Scientist: The target is the prophage pi2 protein from Cellulosilyticum, possibly just one domain of it: MRLITPIYFASKTYSTDEAGDQVIEEKLRKVLSNKKSVGTNEFYQAHTAGMKPEFKIEVRKFDYKGEDKVIVDNVSYKIIRTYDNQSGFLELTLEGDVHVGS

The starting nanobody, numbered sequentially along its chain, is: QVKLQESGGGLVQPGGSLRLSCASSVPISSFLFMGWYRQAPGKQRELVAGISSYGSTMYADSVKGRFTISRDDAKNTVFLQMNSLTTEDTAVYYCNADLYVRGTLYQYWGQGTQVTVSS

Computed backbone of the complex, before any changes:
Amino acid sequence: MRLITPIYFASKTYSTDEAGDQVIEEKLRKVLSNKKSVGTNEFYQAHTAGMKPEFKIEVRKFDYKGEDKVIVDNVSYKIIRTYDNQSGFLELTLEGDVHVGS
Amino acid sequence: QVKLQESGGGLVQPGGSLRLSCASSVPISSFLFMGWYRQAPGKQRELVAGISSYGSTMYADSVKGRFTISRDDAKNTVFLQMNSLTTEDTAVYYCNADLYVRGTLYQYWGQGTQVTVSS
């Protein structure tokens, strides 16, 4: 399997407007990933059944900076687990996120 | 309306070169990311090369060292220089642009241009 699936890691940046109120902005950073074949099939079936899907992707360990949100195929997912398989890759477990950004 | 128009595809012999162009109807500085994808018959579309609004580039492993992506903001155009072509590079090449506005990611695609590498 090769790193061919583009994803965006999402992180928040904070600033202050002229009234002194906090402003929160999302910054996106694109990297390449590998979808795990087992998680892909289970993901599609859970989506059809209206369940929260879980599936796994791999990224280079260097490409992960501790984000808790990822966008895959224009769908937002929460990163609920990380696993370092000690091969230079990090396995991320993704859960479907029903939150629309606020 | 965002429109992306590819050009520069064609037939080339192995070891040859082609330069693809993607012209945008809007300033390319407005996109978060622009890139080239390719799809061969019976295969999934894959990202080949991409460039961010501030010039950072990325490449699929299969093309590193052979392909170069660049941008010309004054011409609203992104280029893909393809060198040392092999028959495995034969595919339809699609231009893509990502726009991120108020929390929503929009993707735009060109119609594609055929690249055929054949002896």

All structures and binding outcomes here come from computation, not from experimental measurement.

The first candidate is Asp98Tyr, in the binder's CDR3. The aspartate packs against and hydrogen-bonds to target Tyr8, and forms a salt bridge with target Lys30. How does tyrosine fare?

Colleague: It is expected to hurt, so the starting design remains our reference. No reliable pose emerges, probably because a bulky, neutral ring cannot replace a compact carboxylate paired with lysine.

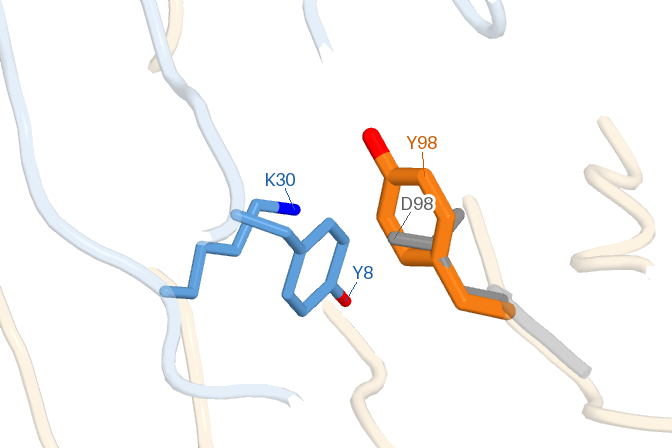
Asp98Tyr laid onto the reference pose beside target Tyr8 and Lys30, with the old side chain gray, the new one orange and target residues blue. Dashes in these pictures mark polar contacts in a single prediction; a bond that most other predictions lack is treated as absent in the text.

Scientist: In CDR2, the binder's Met58 lies against target Lys30, Val31 and Leu32. What about Met58Phe?

Colleague: The calculation disfavors it and cannot place the binder with confidence. Phenylalanine is hydrophobic too, but its rigid ring may fit this surface poorly.

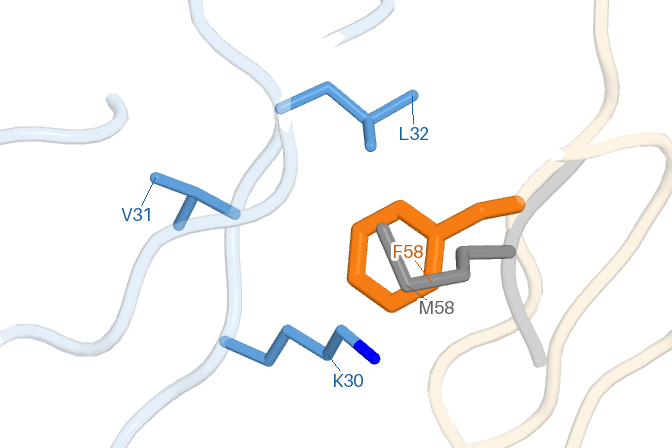
Met58Phe with target Lys30, Val31 and Leu32.

Scientist: Phe33, in the binder's CDR1, rests on target Lys30. What does Phe33Pro do?

Colleague: The modelled interface deteriorates sharply, leaving the pose uncertain. Proline removes the broad face that can cover lysine's hydrocarbon stem, and it may also distort the backbone.

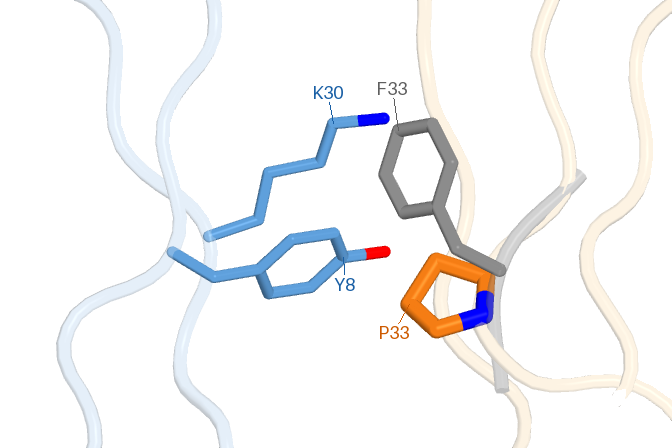
Phe33Pro laid onto the reference pose, with target Tyr8 and Lys30.

Scientist: And Phe33Leu, at that same contact with target Lys30?

Colleague: That is expected to hurt badly, again with no dependable pose. Leucine lacks proline's backbone constraint, which points to the missing ring as the problem.

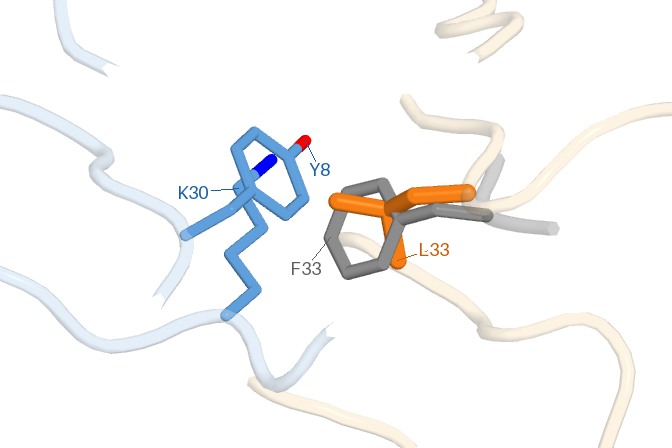
Phe33Leu with target Tyr8 and Lys30.

Scientist: The next candidate combines Leu32Val in CDR1 with Leu105Tyr in CDR3. The binder's Leu32 touches target Tyr8 and Leu28, and its Leu105 also meets Tyr8.

Colleague: The pair is disfavored by the calculation, and the binding arrangement is unresolved. Valine may fall short of the target or tyrosine may crowd it, but their effects cannot be separated.

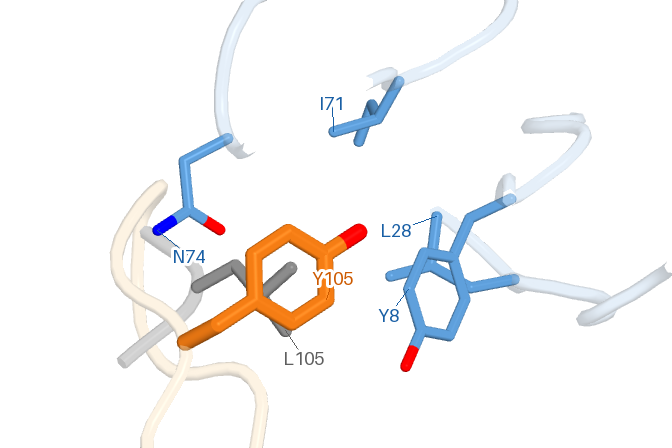
Leu105Tyr with target Tyr8, Leu28, Ile71 and Asn74.

Scientist: What if Phe33Ile replaces the ring lying on target Lys30?

Colleague: The calculation strongly disfavors it and settles on no clear pose. Hydrophobicity alone seems insufficient here, perhaps because an aromatic face can also attract lysine's positive charge.

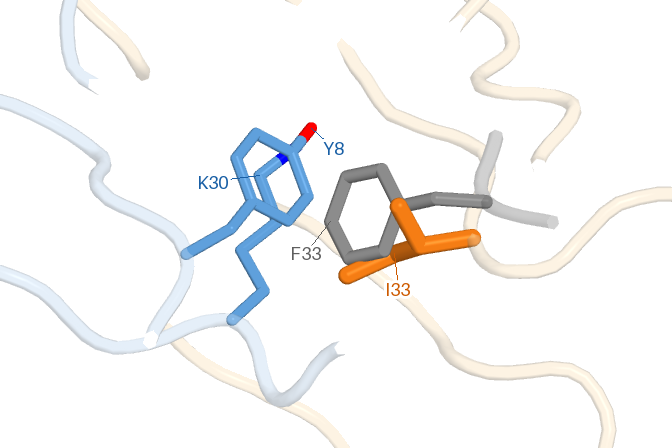
Phe33Ile with target Tyr8 and Lys30.

Scientist: How about Asp98Ser, where the aspartate engages target Tyr8 and Lys30?

Colleague: The modelled interface deteriorates greatly, and the binder's placement is doubtful. Serine can hydrogen-bond, but it is short and neutral. With both a small and a large replacement disfavored, the lost charge is a likely common cause.

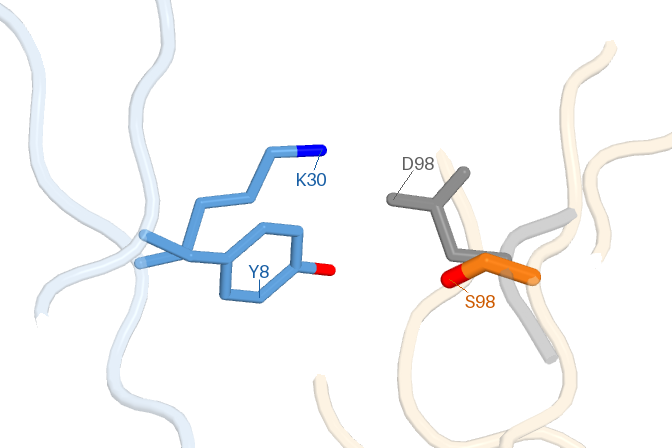
Asp98Ser laid onto the reference pose, with target Tyr8 and Lys30.

Scientist: Take Leu32Tyr alone, changing the binder leucine that touches target Tyr8 and Leu28.

Colleague: It is expected to hurt. There is no trustworthy pose to inspect, but a long ring with a polar tip may be too much for a spot that accommodates leucine.

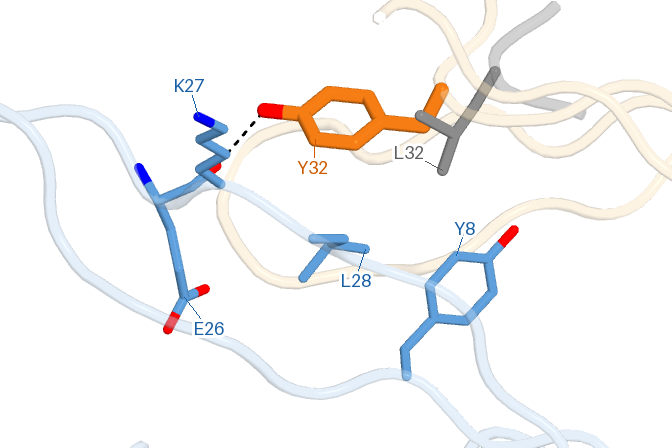
Leu32Tyr with target Tyr8, Glu26, Lys27 and Leu28.

Scientist: What does Met58Leu do where the methionine meets target Lys30, Val31 and Leu32?

Colleague: The modelled interface improves greatly, and this candidate becomes the reference. Leucine touches the same residues, so the contacts alone don't explain the gain. It may fit more snugly, with less flexibility to lose than methionine and less bulk than phenylalanine.

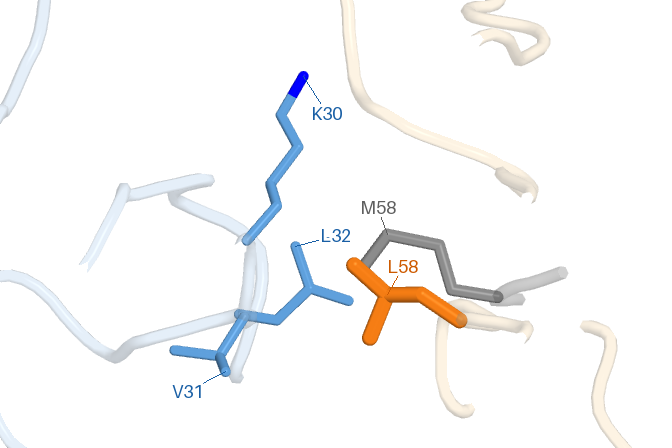
Met58Leu with target Lys30, Val31 and Leu32.

Scientist: On that reference, consider Leu32Ile, at the binder's contact with target Tyr8 and Leu28.

Colleague: The calculation favors it, so Ile32 joins Leu58 in the reference. Its partners are unchanged. Branching closer to the backbone may suit the local shape while preserving size and hydrophobicity.

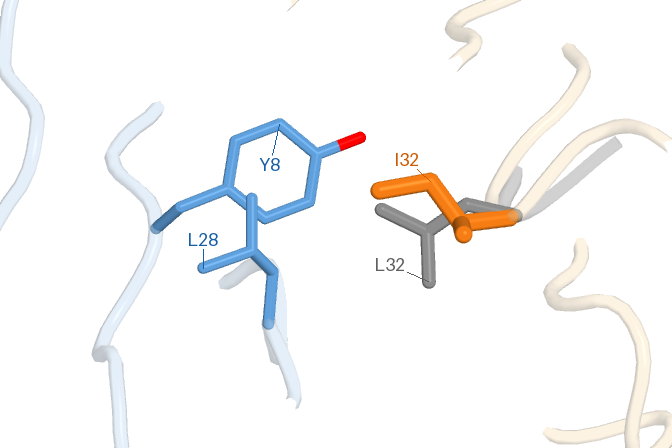
Leu32Ile with target Tyr8 and Leu28.

Scientist: The binder's Leu58 now covers target Lys30, Val31 and Leu32. What happens with Leu58Ser?

Colleague: It is expected to hurt severely, and no convincing pose remains. A small, polar serine probably leaves that largely nonpolar patch uncovered.

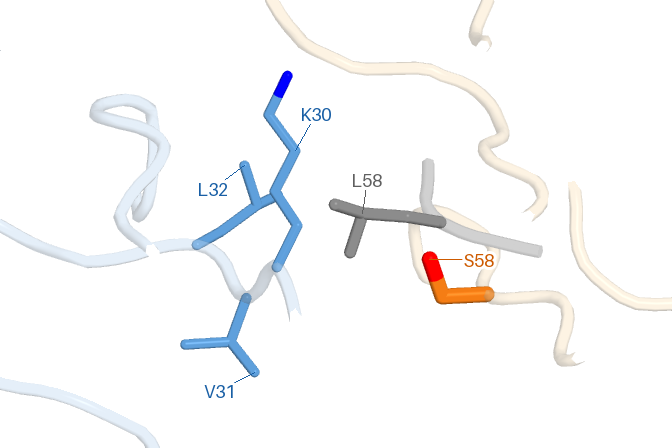
Leu58Ser with target Lys30, Val31 and Leu32.

Scientist: How does Phe33Leu behave with Ile32 and Leu58 in place? The phenylalanine still sits on target Lys30.

Colleague: Once more it is strongly disfavored by the calculation, with an uncertain pose. The gains elsewhere apparently cannot make up for losing the ring.

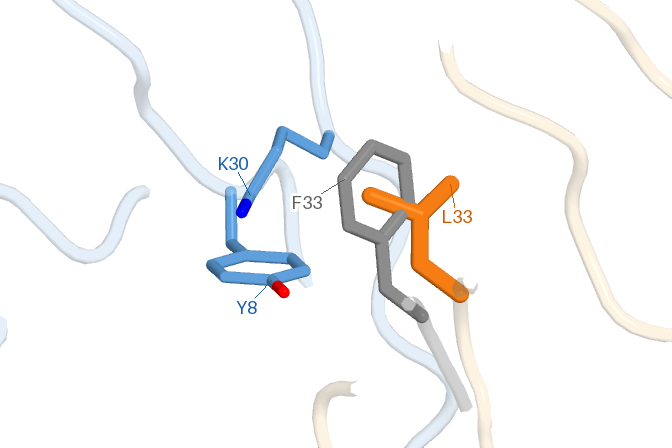
Phe33Leu with target Tyr8 and Lys30.

Scientist: Another candidate pairs Tyr59His in CDR2 with Asp98Asn. The binder's Tyr59 only grazes target Leu32, while Asp98 bonds with target Tyr8 and Lys30.

Colleague: The modelled interface deteriorates steeply, with no reliable placement. Asparagine keeps roughly aspartate's shape without its charge, so the result fits a need for the salt bridge, although the histidine could contribute too.

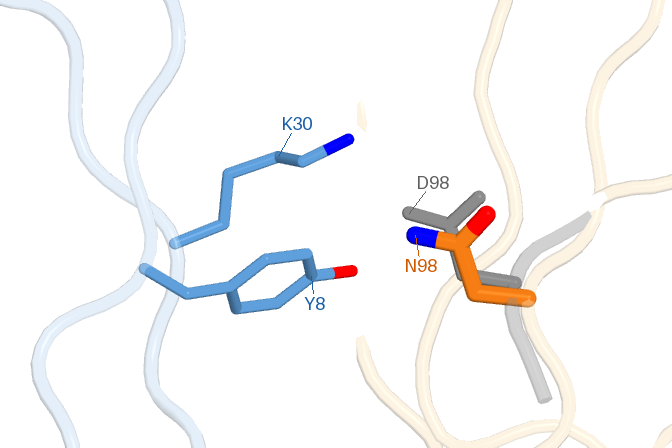
Asp98Asn laid onto the reference pose, with target Tyr8 and Lys30.

Scientist: What about Tyr54Glu with Thr57Pro? Neither of these CDR2 residues has a consistent contact with the target.

Colleague: Together they are expected to help, and both enter the reference. Glu54 forms a salt bridge with target Lys27, while Pro57 makes no lasting contact. The new charge pair is a plausible reason, but proline might also stiffen the loop, and neither substitution is seen alone.

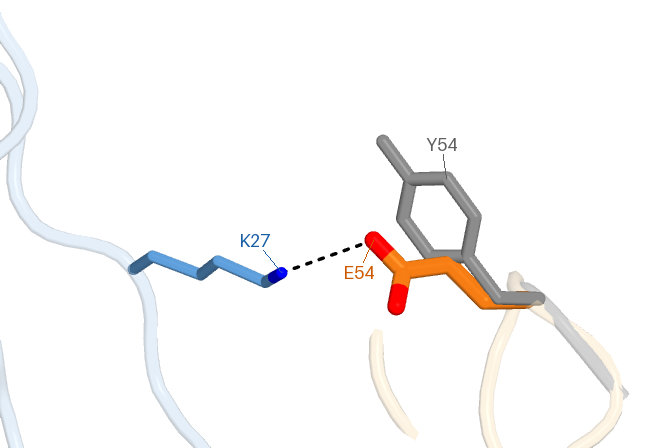
Tyr54Glu with target Lys27.

Scientist: Now Ile32Asp with Phe33Trp. The binder's isoleucine contacts target Tyr8 and Leu28, and its phenylalanine contacts target Lys30.

Colleague: The calculation disfavors the pair. Asp32 has no stable partner, while Trp33 touches target Tyr8 as well as Lys30, and the binder's Tyr100 picks up target Ile71. Losing the hydrophobic contact at 32 may outweigh those additions. The surviving pose fits a preference for a ring at 33, though tryptophan's own effect is unknown.

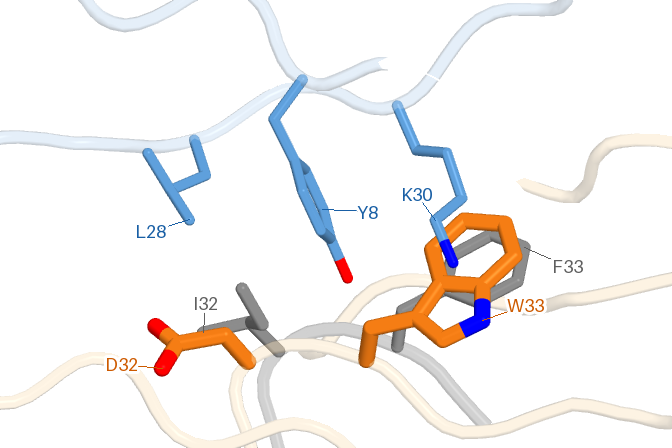
Phe33Trp and Ile32Asp with target Tyr8, Leu28 and Lys30.

Scientist: And Leu58Asp, where the leucine lies on target Lys30, Val31 and Leu32?

Colleague: It is expected to hurt a great deal and yields no credible pose. Despite the nearby lysine, this spot seems to need nonpolar packing, and burying a carboxylate there would be costly.

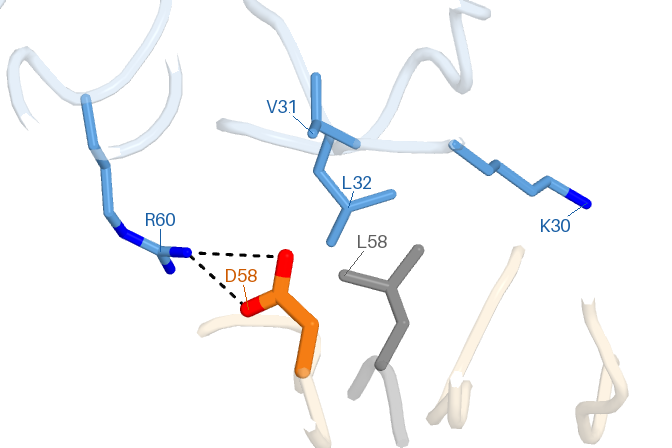
Leu58Asp with target Lys30, Val31, Leu32 and Arg60.

Scientist: Consider Glu54Leu with Leu58Pro. The glutamate pairs with target Lys27, and the leucine packs against target Lys30, Val31 and Leu32.

Colleague: The modelled interface deteriorates drastically, and the pose is unresolved. Leu54 cannot form a salt bridge, while Pro58 has less reach and may disturb the backbone. Either or both could be responsible.

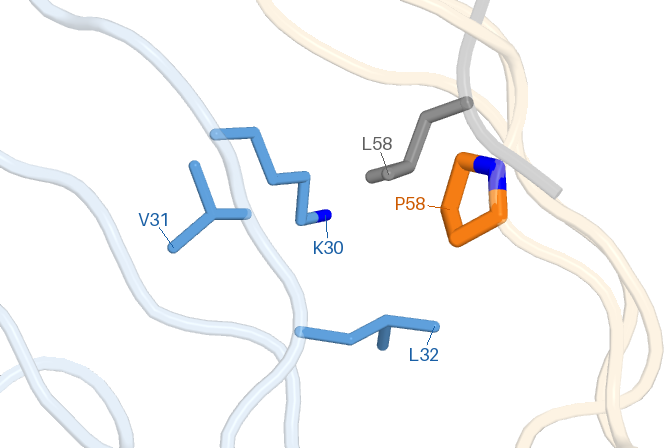
Leu58Pro with target Lys30, Val31 and Leu32.

Scientist: What does Ile32Trp do to the binder's contact with target Tyr8 and Leu28?

Colleague: It is disfavored by the calculation. Tryptophan leaves both partners and lies against target Lys27 instead. As with tyrosine, the ring is probably too large for the original site.

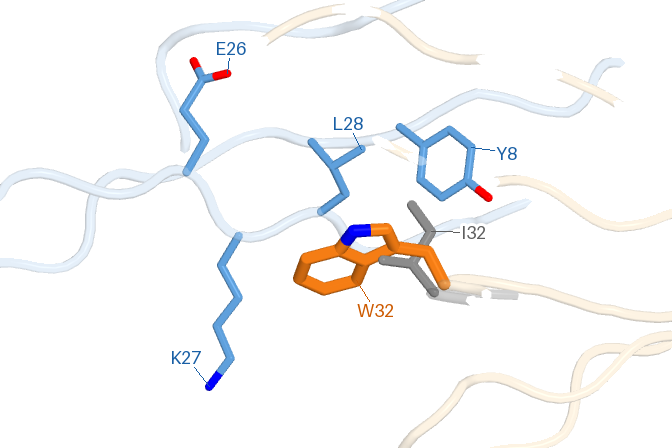
Ile32Trp with target Tyr8, Glu26, Lys27 and Leu28.

Scientist: In CDR3, take Tyr100Phe with Leu105Ile. The binder's Tyr100 packs on target Glu26 and Leu28 and hydrogen-bonds to Glu26, while Leu105 touches target Tyr8.

Colleague: The modelled interface is essentially unchanged, so the reference stays. Phe100 keeps the packing but loses the hydrogen bond. Ile105 keeps target Tyr8, adds Leu28 and makes a backbone hydrogen bond with target Asn74. The gains may offset the loss, or both substitutions may matter little.

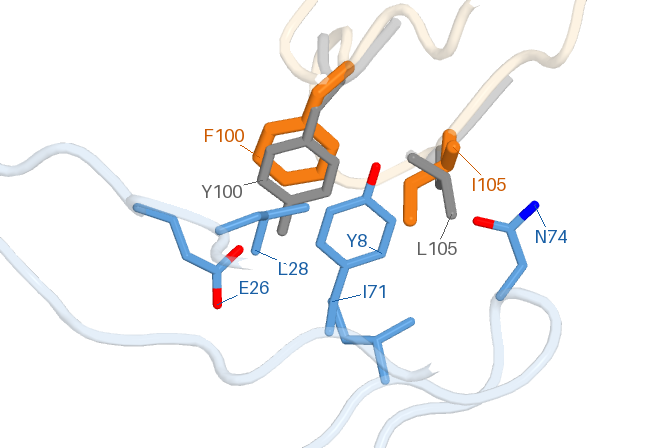
Leu105Ile and Tyr100Phe with target Tyr8, Glu26, Leu28, Ile71 and Asn74.

Scientist: Which design comes out best overall?

Colleague: The reference carrying Leu32Ile, Tyr54Glu, Thr57Pro and Met58Leu. Its interface is confidently modelled, and it is predicted to bind far better than the starting design: QVKLQESGGGLVQPGGSLRLSCASSVPISSFIFMGWYRQAPGKQRELVAGISSEGSPLYADSVKGRFTISRDDAKNTVFLQMNSLTTEDTAVYYCNADLYVRGTLYQYWGQGTQVTVSS

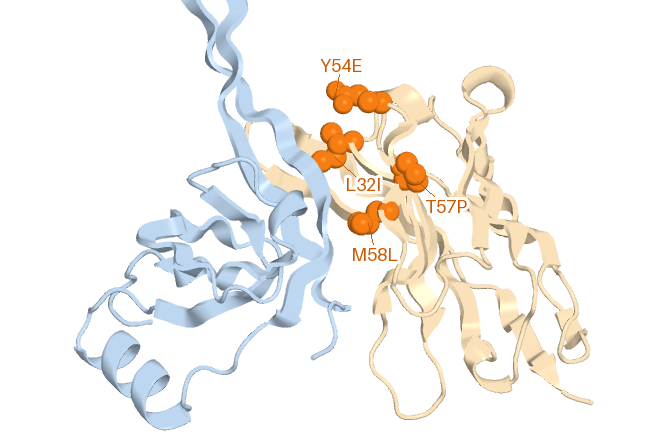
The final complex, with the target pale blue, the binder pale orange and side chains that differ from the start as orange spheres.

Scientist: So what does this target want from a binder?

Colleague: The predictions favor closely fitted hydrophobic side chains on its strands, with acidic partners for its lysines. Target Lys30 appears central: the binder's Asp98 pairs with it while hydrogen-bonding to target Tyr8, and an aromatic Phe33 lies against it. Medium-sized aliphatic residues are preferred on either side, with Leu58 on target Lys30, Val31 and Leu32, and Ile32 on target Tyr8 and Leu28. Glu54, reaching target Lys27, is favored in combination with Pro57. In CDR3, a ring at 100 and an aliphatic residue at 105 complete the packing, with some apparent latitude.

The binder's framework takes part too. Tyr37 and Leu47 touch target Pro6, Leu47 also meets target Leu32, and Tyr37 hydrogen-bonds to target Lys30. Asp61 pairs with target Arg60, while the binder's Lys64 puts a like charge near that arginine. No candidate varies these positions, so their importance is uncertain.

The calculations argue against removing the charge at binder position 98, losing the ring at 33, or putting bulky aromatics at 32 or 58. They also disfavor small polar or acidic residues at 58 and, less certainly because they appear only in paired substitutions, proline at 58 and valine or aspartate at 32.